Scientist: The target is elongation factor 1-beta from Hyperthermus butylicus: MARVLVVTTVYPSSPEINLDELVEKIKSKLPSDYEITRYDKVPIAFGLNALKLYVIIPEESEGGTSKLEEILQSVEGVEEIEVEAVHRISEY

The starting nanobody, numbered sequentially rather than by an antibody scheme, is: QLQLVESGGGLVQAGGSLRLSCTASGSVSIIGWFRQGPGKEREFVAVILVPLGIKYYVDSVKGRFTISRDNAKNTLYLQMNSLKSEDTAVYYCAAVSTEDLGIEYWGKGTRVTVSS

A model of the two together, with the target as the first chain:
Amino acid sequence: MARVLVVTTVYPSSPEINLDELVEKIKSKLPSDYEITRYDKVPIAFGLNALKLYVIIPEESEGGTSKLEEILQSVEGVEEIEVEAVHRISEY
Amino acid sequence: QLQLVESGGGLVQAGGSLRLSCTASGSVSIIGWFRQGPGKEREFVAVILVPLGIKYYVDSVKGRFTISRDNAKNTLYLQMNSLKSEDTAVYYCAAVSTEDLGIEYWGKGTRVTVSS
């Protein structure tokens, strides 16, 4: 089954949000076939950070990344998201 | 080199309002406000991430402070309402230039004193 790696930057709604805890909230809302394989805390400036997520999702599910984006936007503590890259991961 | 000039500080009674301004000499990718209260470390207040228009606020000022920009004048504003004694601090404008990514520029600060 073909899968897609989605690289997404998540901007927290407040600099006071613990990004490790935010990742746990995101995980709890993801479908079982969506997997966060890695995340990084990426400096923006002035000690402020954003969350960079690496999420594997099924290729054939819905219109690309829309479901992931909808789920991410629904999480308490997420202000905005930006899809940086989409990479196909499949056997051929 | 980016220059940042703050203005608008002063003495105001608790519950009052004050508007701070910061004029930048060049194009910025991130611009915002920090403050340092007596005996405290400098803390984040509010920032605009210019490309996306995202505004961040520290929780203690949400609903009371509003950050905004006039792009034509290259001027950042902080509207501070319902001021409390805890808001007493030197307020610093801070920015990252679009031409010097990774370099953080700071203004000299403007003092805000909130009296009871």
């Amino acid at each position: 089954m073909a899968r897609v790696l989605v690289v997404t930057t998540v901007y927290p709604s407040s600099p006071e949000i613990n990004l490790d805890e935010l990742v746990e909230k995101i995980k709890s809302k993801l479908p079982s076939d969506y997997e966060i394989t890695r995340y990084d805390k990426v400096p923006i400036a002035f000690g402020l950070n954003a969350l960079k997520l690496y999420v594997i999702i099924p290729e054939e599910s819905e219109g690309g990344t829309s479901k992931l984006e909808e789920i991410l936007q629904s999480v308490e503590g997420v202000e905005e998201i930006e899809v940086e890259a989409v990479h196909r991961i499949s056997e051929y | 080199q980016l220059q940042l000039v703050e203005s608008g500080g002063g003495l105001v009674q608790a519950g009052g309002s004050l508007r701070l301004s910061c004029t930048a000499s060049g194009s910025v990718s991130i611009i915002g406000w920090f403050r340092q209260g007596p005996g405290k470390e400098r803390e984040f207040v509010a920032v605009i991430l210019v490309p996306l228009g995202i505004k961040y606020y520290v929780d203690s000022v949400k609903g009371r402070f509003t950050i905004s920009r006039d792009n034509a004048k290259n001027t950042l504003y902080l509207q501070m309402n319902s001021l409390k004694s805890e808001d007493t601090a030197v307020y610093y404008c801070a920015a990252v230039s679009t031409e010097d990514l990774g370099i953080e520029y700071w203004g000299k600060g403007t003092r805000v004193t909130v009296s009871s």

Colleague: All structures and binding outcomes here are computed, not measured.

Scientist: Could you check whether A95->V + E104->Y, in the binder's CDR3 loop, gives the target a stronger predicted partner?

Colleague: A95 only grazes target F46, while E104 rests against it and hydrogen-bonds to its backbone. The prediction is a weaker partner, so the starting design remains the current lead. V95 makes no lasting contact, and Y104 touches F46 without the bond. That loss may matter, though either change could be responsible.

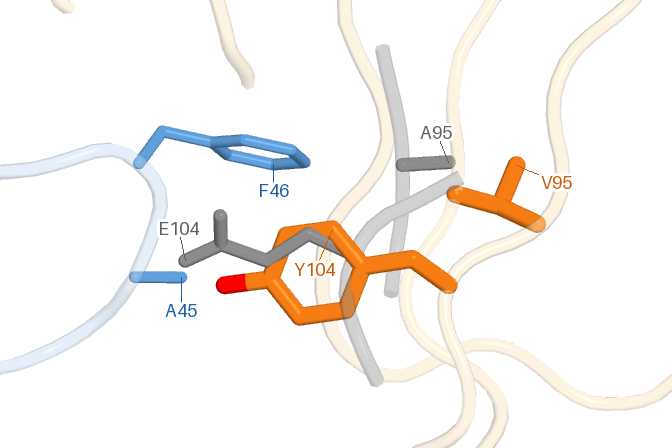
A95->V + E104->Y beside target A45 and F46, with old side chains gray, new ones orange and target residues blue. Here and below, any dashes link polar atoms that lie close in one sampled model; a bond that most other predictions lack is treated as absent in the text.

Scientist: Does I30->L + I103->V outperform the current lead in predicted binding?

Colleague: I30, in CDR1, touches target I44 and F46; I103, in CDR3, has no stable contact. No, they are predicted to perform alike. L30 keeps only F46 and V103 stays uninvolved, suggesting that this I44 contact is dispensable.

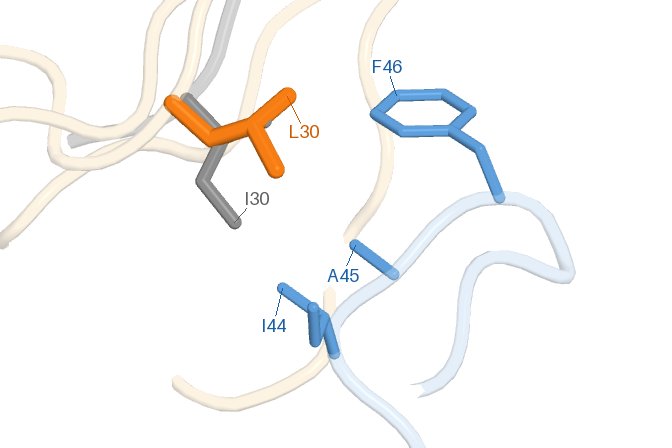
I30->L near target I44, A45 and F46.

Scientist: I'm tempted to drop Y56->M + E104->W. Would I miss a better predicted binder?

Colleague: Y56, just past CDR2, lies against target Y11 and P12, and E104 bonds to the target's F46 backbone. No, drop it; predicted binding declines sharply. No reliable binding arrangement emerges, so contacts cannot explain the decline.

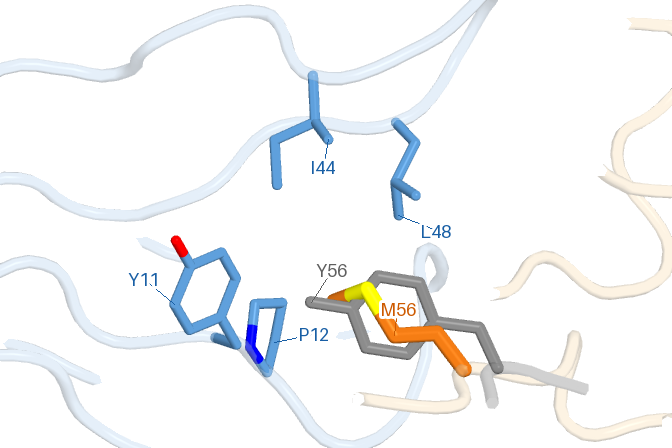
Y56->M with target Y11, P12, I44 and L48.

Scientist: So if I introduce I30->V + P51->R, does predicted binding go down?

Colleague: I30 touches target I44 and F46, while P51, in CDR2, has no consistent partner. No, predicted binding goes up, and this becomes the current lead. V30 meets target A45 and F46, and R51 forms a salt bridge with target E82. Pairing a positive charge with that acidic strand plausibly helps, but neither change is tested alone.

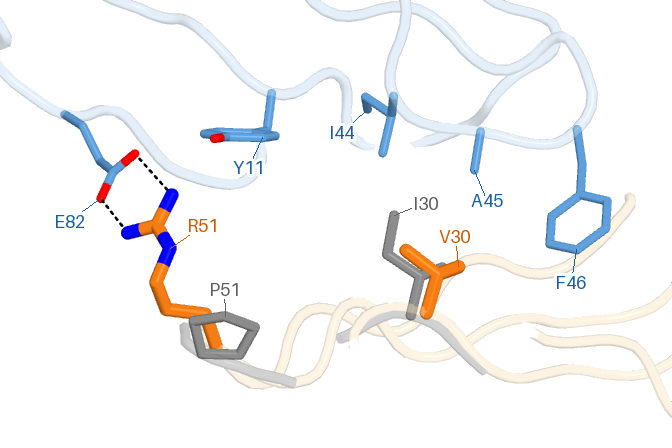
I30->V + P51->R with target I44, A45, F46 and E82.

Scientist: Is it correct that Y56->F is predicted to outperform this new lead?

Colleague: Y56 now contacts target P12, S13 and P15, and hydrogen-bonds to the P12 backbone. No, it is predicted to underperform. F56 touches target Y11 and P12 but lacks the hydroxyl needed for that bond, so a ring alone seems insufficient.

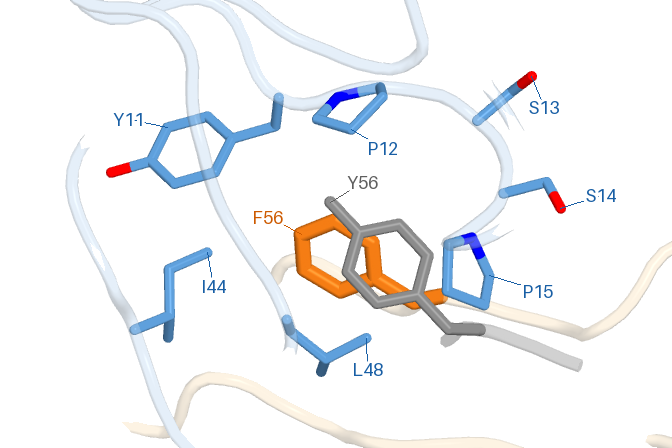
Y56->F beside target Y11, P12, S13 and P15.

Scientist: Would L52->H + E104->Q give the target a stronger predicted partner?

Colleague: L52, in CDR2, leans on target Y11 and E82; E104 holds the target's F46 backbone. No, the computed result is an equivalent partner. H52 hydrogen-bonds to both Y11 and E82, while Q104 touches F46 without bonding. A gain and a loss may cancel.

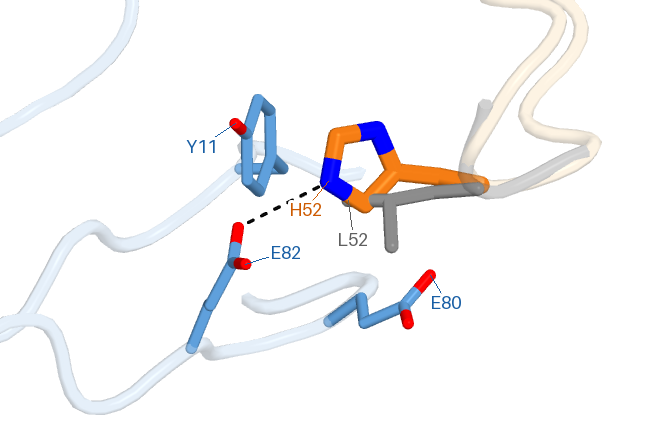
L52->H near target Y11, E80 and E82.

Scientist: Does the L52->H + A95->L mutant outperform the current lead in the predictions?

Colleague: L52 again starts against target Y11 and E82, with A95 just brushing target F46. No, it is predicted to underperform. H52 makes the same bonds and L95 gains nothing, while binder V47, L49 and Y56 lose contacts. Extra bulk at 95 may shift the fit.

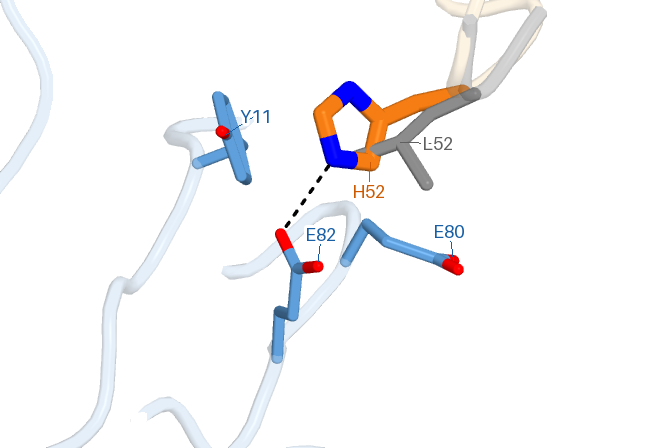
L52->H with target Y11, E80 and E82.

Scientist: Would dropping R51->I + Y56->L mean missing a better predicted binder?

Colleague: R51 pairs with target E82, and Y56 bonds to the target's P12 backbone. No, drop it; modelled binding declines. I51 has no lasting contact and L56 moves to target E79. Losing both polar links probably outweighs a new salt bridge between binder K62 and target E79.

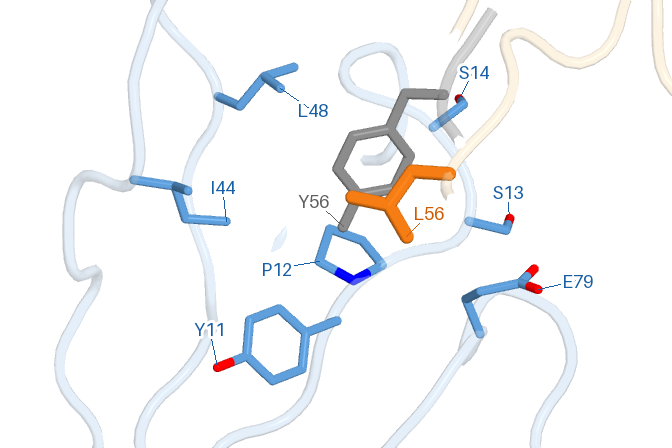
Y56->L among target Y11, P12, S13 and E79.

Scientist: If I introduce V28->T + I103->T, does computed binding go down?

Colleague: Neither V28, in CDR1, nor I103 steadily touches the target. Yes, computed binding drops. The threonines make no stable contact either, yet binder Y56 loses its bond to target P12. The effect may be indirect, through loop shape.

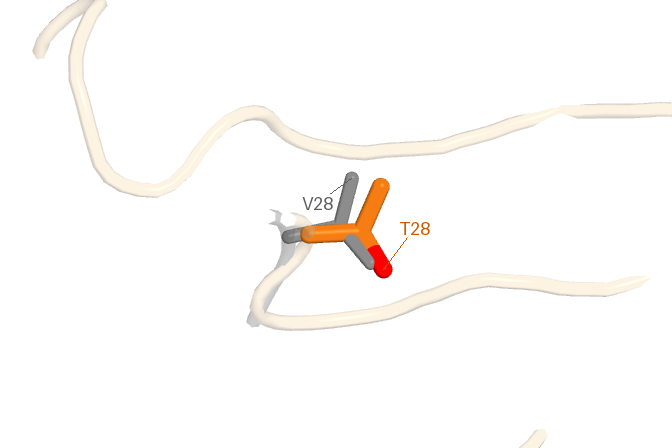
V28->T, with no target residue close enough to draw.

Scientist: Is it correct to expect S29->A + V96->T to outperform the current lead?

Colleague: S29, in CDR1, has no regular contact, and V96, in CDR3, sits against target F46. Correct; it is predicted to outperform, and both changes carry forward. T96 still touches F46 and A29 remains uninvolved, so the contacts don't explain the gain.

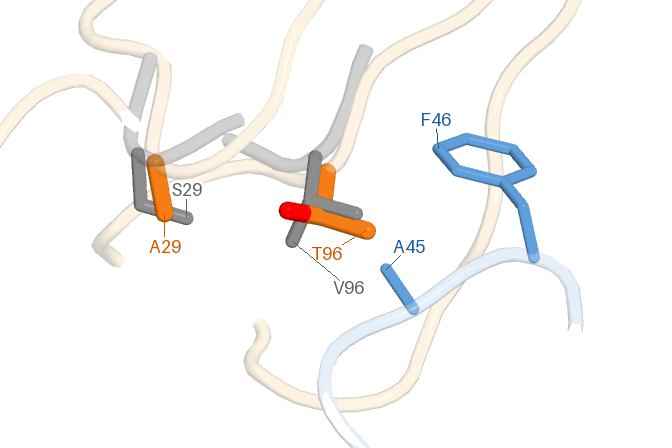
S29->A + V96->T with target A45 and F46.

Scientist: Could you check whether the reversal, T96->V, makes a stronger predicted partner?

Colleague: T96 rests on target F46. No, the prediction is an equivalent partner, so T96 stays. V96 touches F46 too, and the two side chains are similar in shape. This points to A29 as the likelier source of the previous gain.

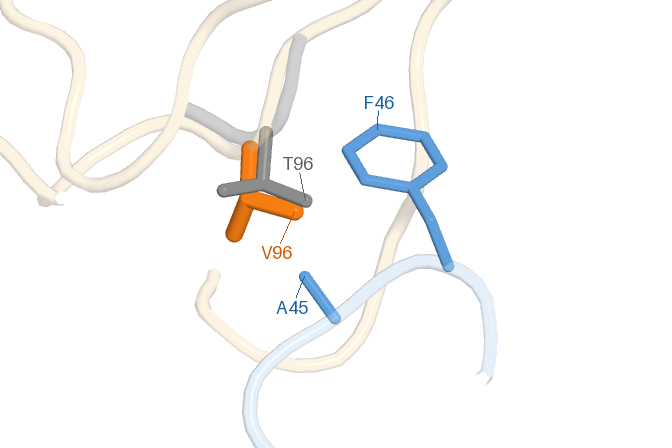
T96->V beside target A45 and F46.

Scientist: Does Y56->W outperform the current lead at modelled binding?

Colleague: Y56 touches target P12, S13 and P15, bonding to the P12 backbone. Yes, it is predicted to outperform slightly, and becomes the current lead. W56 keeps that bond and spreads across target Y11, P12, P15 and L48. Tryptophan probably suits this patch by combining a broader ring with a hydrogen-bond donor.

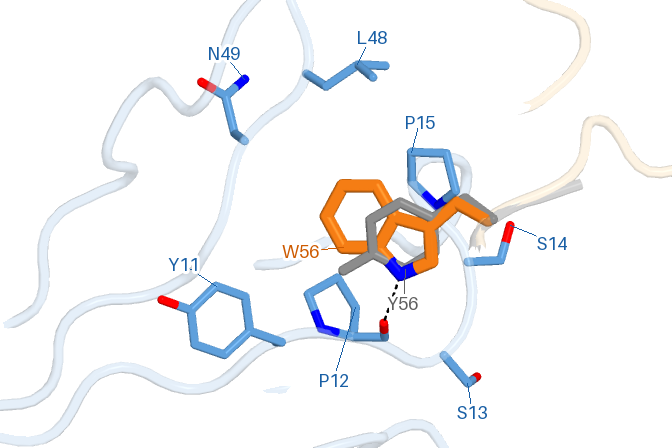
Y56->W among target Y11, P12, P15 and L48.

Scientist: I'm tempted to skip T96->I. Would I miss a predicted improvement?

Colleague: T96 contacts only target F46. No, it is expected to bind about the same. I96 also reaches target A45, but binder E104 loses its bond to the F46 backbone, perhaps an even trade.

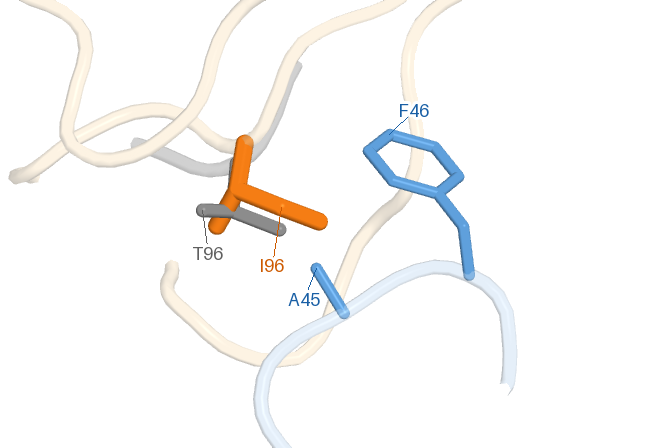
T96->I near target A45 and F46.

Scientist: So with L52->R + A95->Y, does predicted binding go down?

Colleague: L52 lies against target Y11 and E82, and A95 skims target F46. Yes, predicted binding drops steeply. R52 forms salt bridges with target E80 and E82 but leaves Y11. Y95 adds no real contact, and binder E104 loses its backbone bond. Lost nonpolar contact or crowding at 95 could outweigh the added charge pairs.

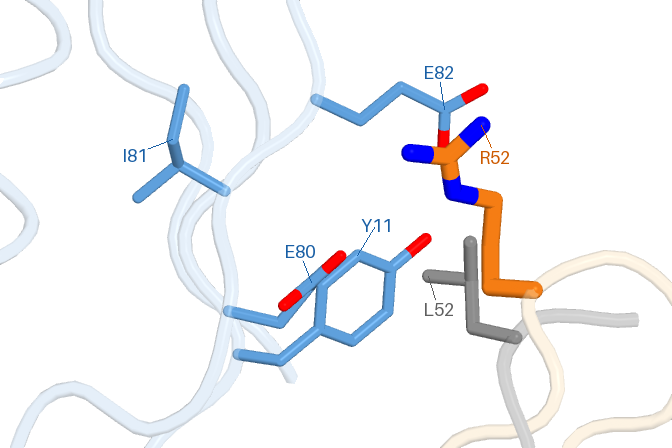
L52->R beside target Y11, E80 and E82.

Scientist: Is it correct that R51->I + L52->H is predicted to beat the current lead?

Colleague: R51 bridges to target E82, while L52 touches target Y11 and E82. No, it is predicted to underperform badly. I51 loses the bridge, H52 merely touches E82, and binder W56 slips off target P15. Both mutants carrying I51 fare worse, suggesting the salt bridge matters, though neither isolates it.

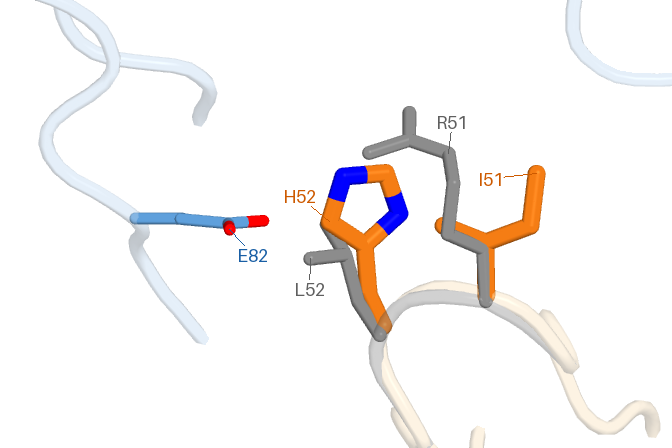
R51->I + L52->H near target E82, with the old binder laid onto the new pose.

Scientist: Would V30->L + A94->V give the target a stronger predicted partner?

Colleague: V30 meets target A45 and F46, and A94, at the base of CDR3, also meets F46. No, the modelled partner is equivalent. Both replacements touch F46, while binder T96 loses contact with it. The cluster around that ring seems to accommodate modest nonpolar swaps.

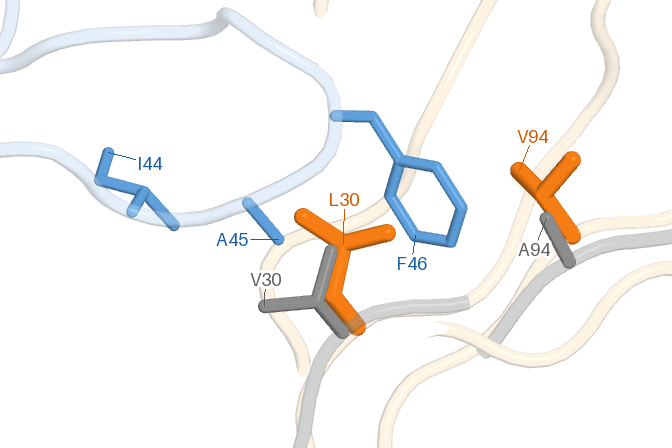
V30->L + A94->V with target I44, A45 and F46.

Scientist: Does W56->Y + L101->T outperform the current lead in the predictions?

Colleague: W56 covers target Y11, P12, P15 and L48, while L101, in CDR3, has no steady partner. No, it is predicted to underperform by a wide margin. Y56 shifts toward target I44 and E79 without the P12 bond, and binder R51 loses its salt bridge. Tryptophan's earlier advantage is only slight, so T101 or the combination probably contributes.

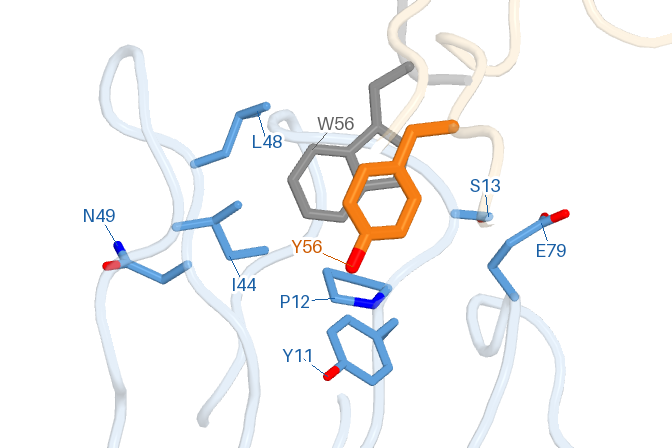
W56->Y among target Y11, P12, I44 and E79.

Scientist: If I drop L49->I + E104->K, do I miss a better predicted binder?

Colleague: L49, in CDR2, touches target Y11 and I44; E104 bonds to the target's F46 backbone. No, drop it; computed binding declines greatly. I49 keeps both contacts, but K104 touches F46 without the bond, and binder L52 leaves target E82. The charge reversal is a plausible cause, though isoleucine's different branching may also count.

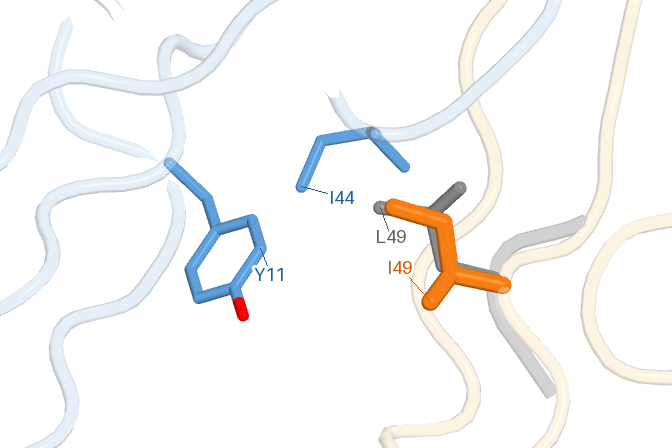
L49->I beside target Y11 and I44.

Scientist: If I introduce V47->Y, does predicted binding go down?

Colleague: V47, in the framework just before CDR2, touches target L48. Yes, predicted binding drops sharply. Y47 keeps L48 and hydrogen-bonds to the target's A45 backbone, but binder F44, L49 and W56 lose contact with target L48, I44 and P12, respectively. The large ring probably displaces its neighbours.

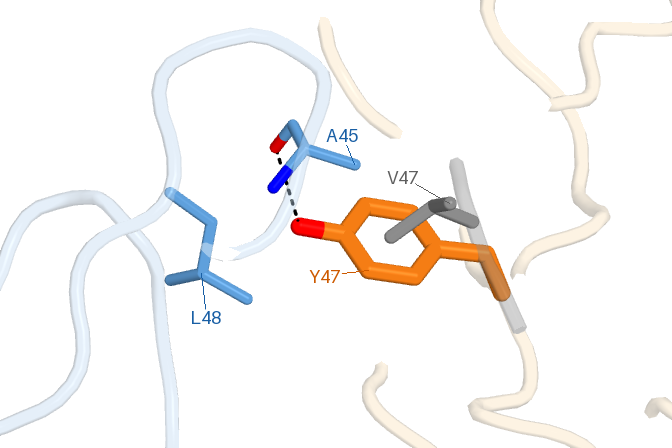
V47->Y near target A45 and L48.

Scientist: Which design comes out best overall?

Colleague: The one carrying S29->A + I30->V + P51->R + Y56->W + V96->T. It is predicted to bind far better than the start, with a confidently modelled interface. Its sequence is: QLQLVESGGGLVQAGGSLRLSCTASGSVAVIGWFRQGPGKEREFVAVILVRLGIKWYVDSVKGRFTISRDNAKNTLYLQMNSLKSEDTAVYYCAATSTEDLGIEYWGKGTRVTVSS

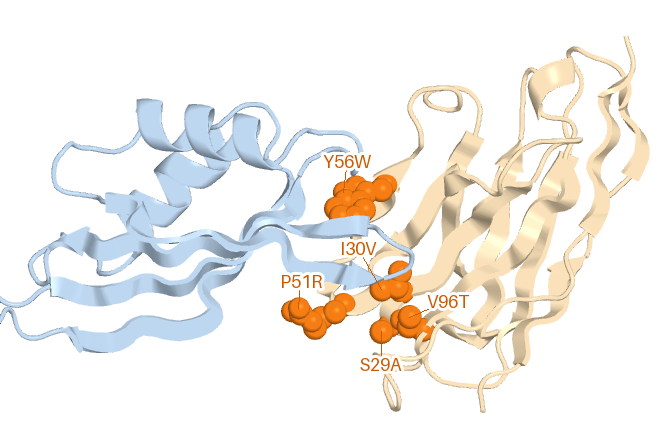
The whole final complex, with the target pale blue, the binder pale orange and side chains that differ from the start as orange spheres.

Scientist: What does this target want from a binder?

Colleague: The predictions favor surrounding target F46 with binder aromatics F34 and W106 and small to medium side chains at 30, 94 and 96, while E104 bonds to the F46 backbone. They favor nonpolar binder residues at 44 and 47 against target L48, and at 49, 52 and 54 against target Y11. Binder position 56 does best with a broad aromatic that can donate a hydrogen bond to target P12. Arginine at 51, facing target E82, also appears useful, as does alanine at 29, for reasons the contacts don't reveal.

They argue against tyrosine at binder position 47 and phenylalanine at 56. Less certainly, because the changes come in pairs, they disfavor enlarging the binder's A95, replacing its R51 or E104, and swapping its nonpolar loop residues V28, L101 or I103 for threonine. A new hydrogen bond or salt bridge is not expected to help if it costs the surrounding fit.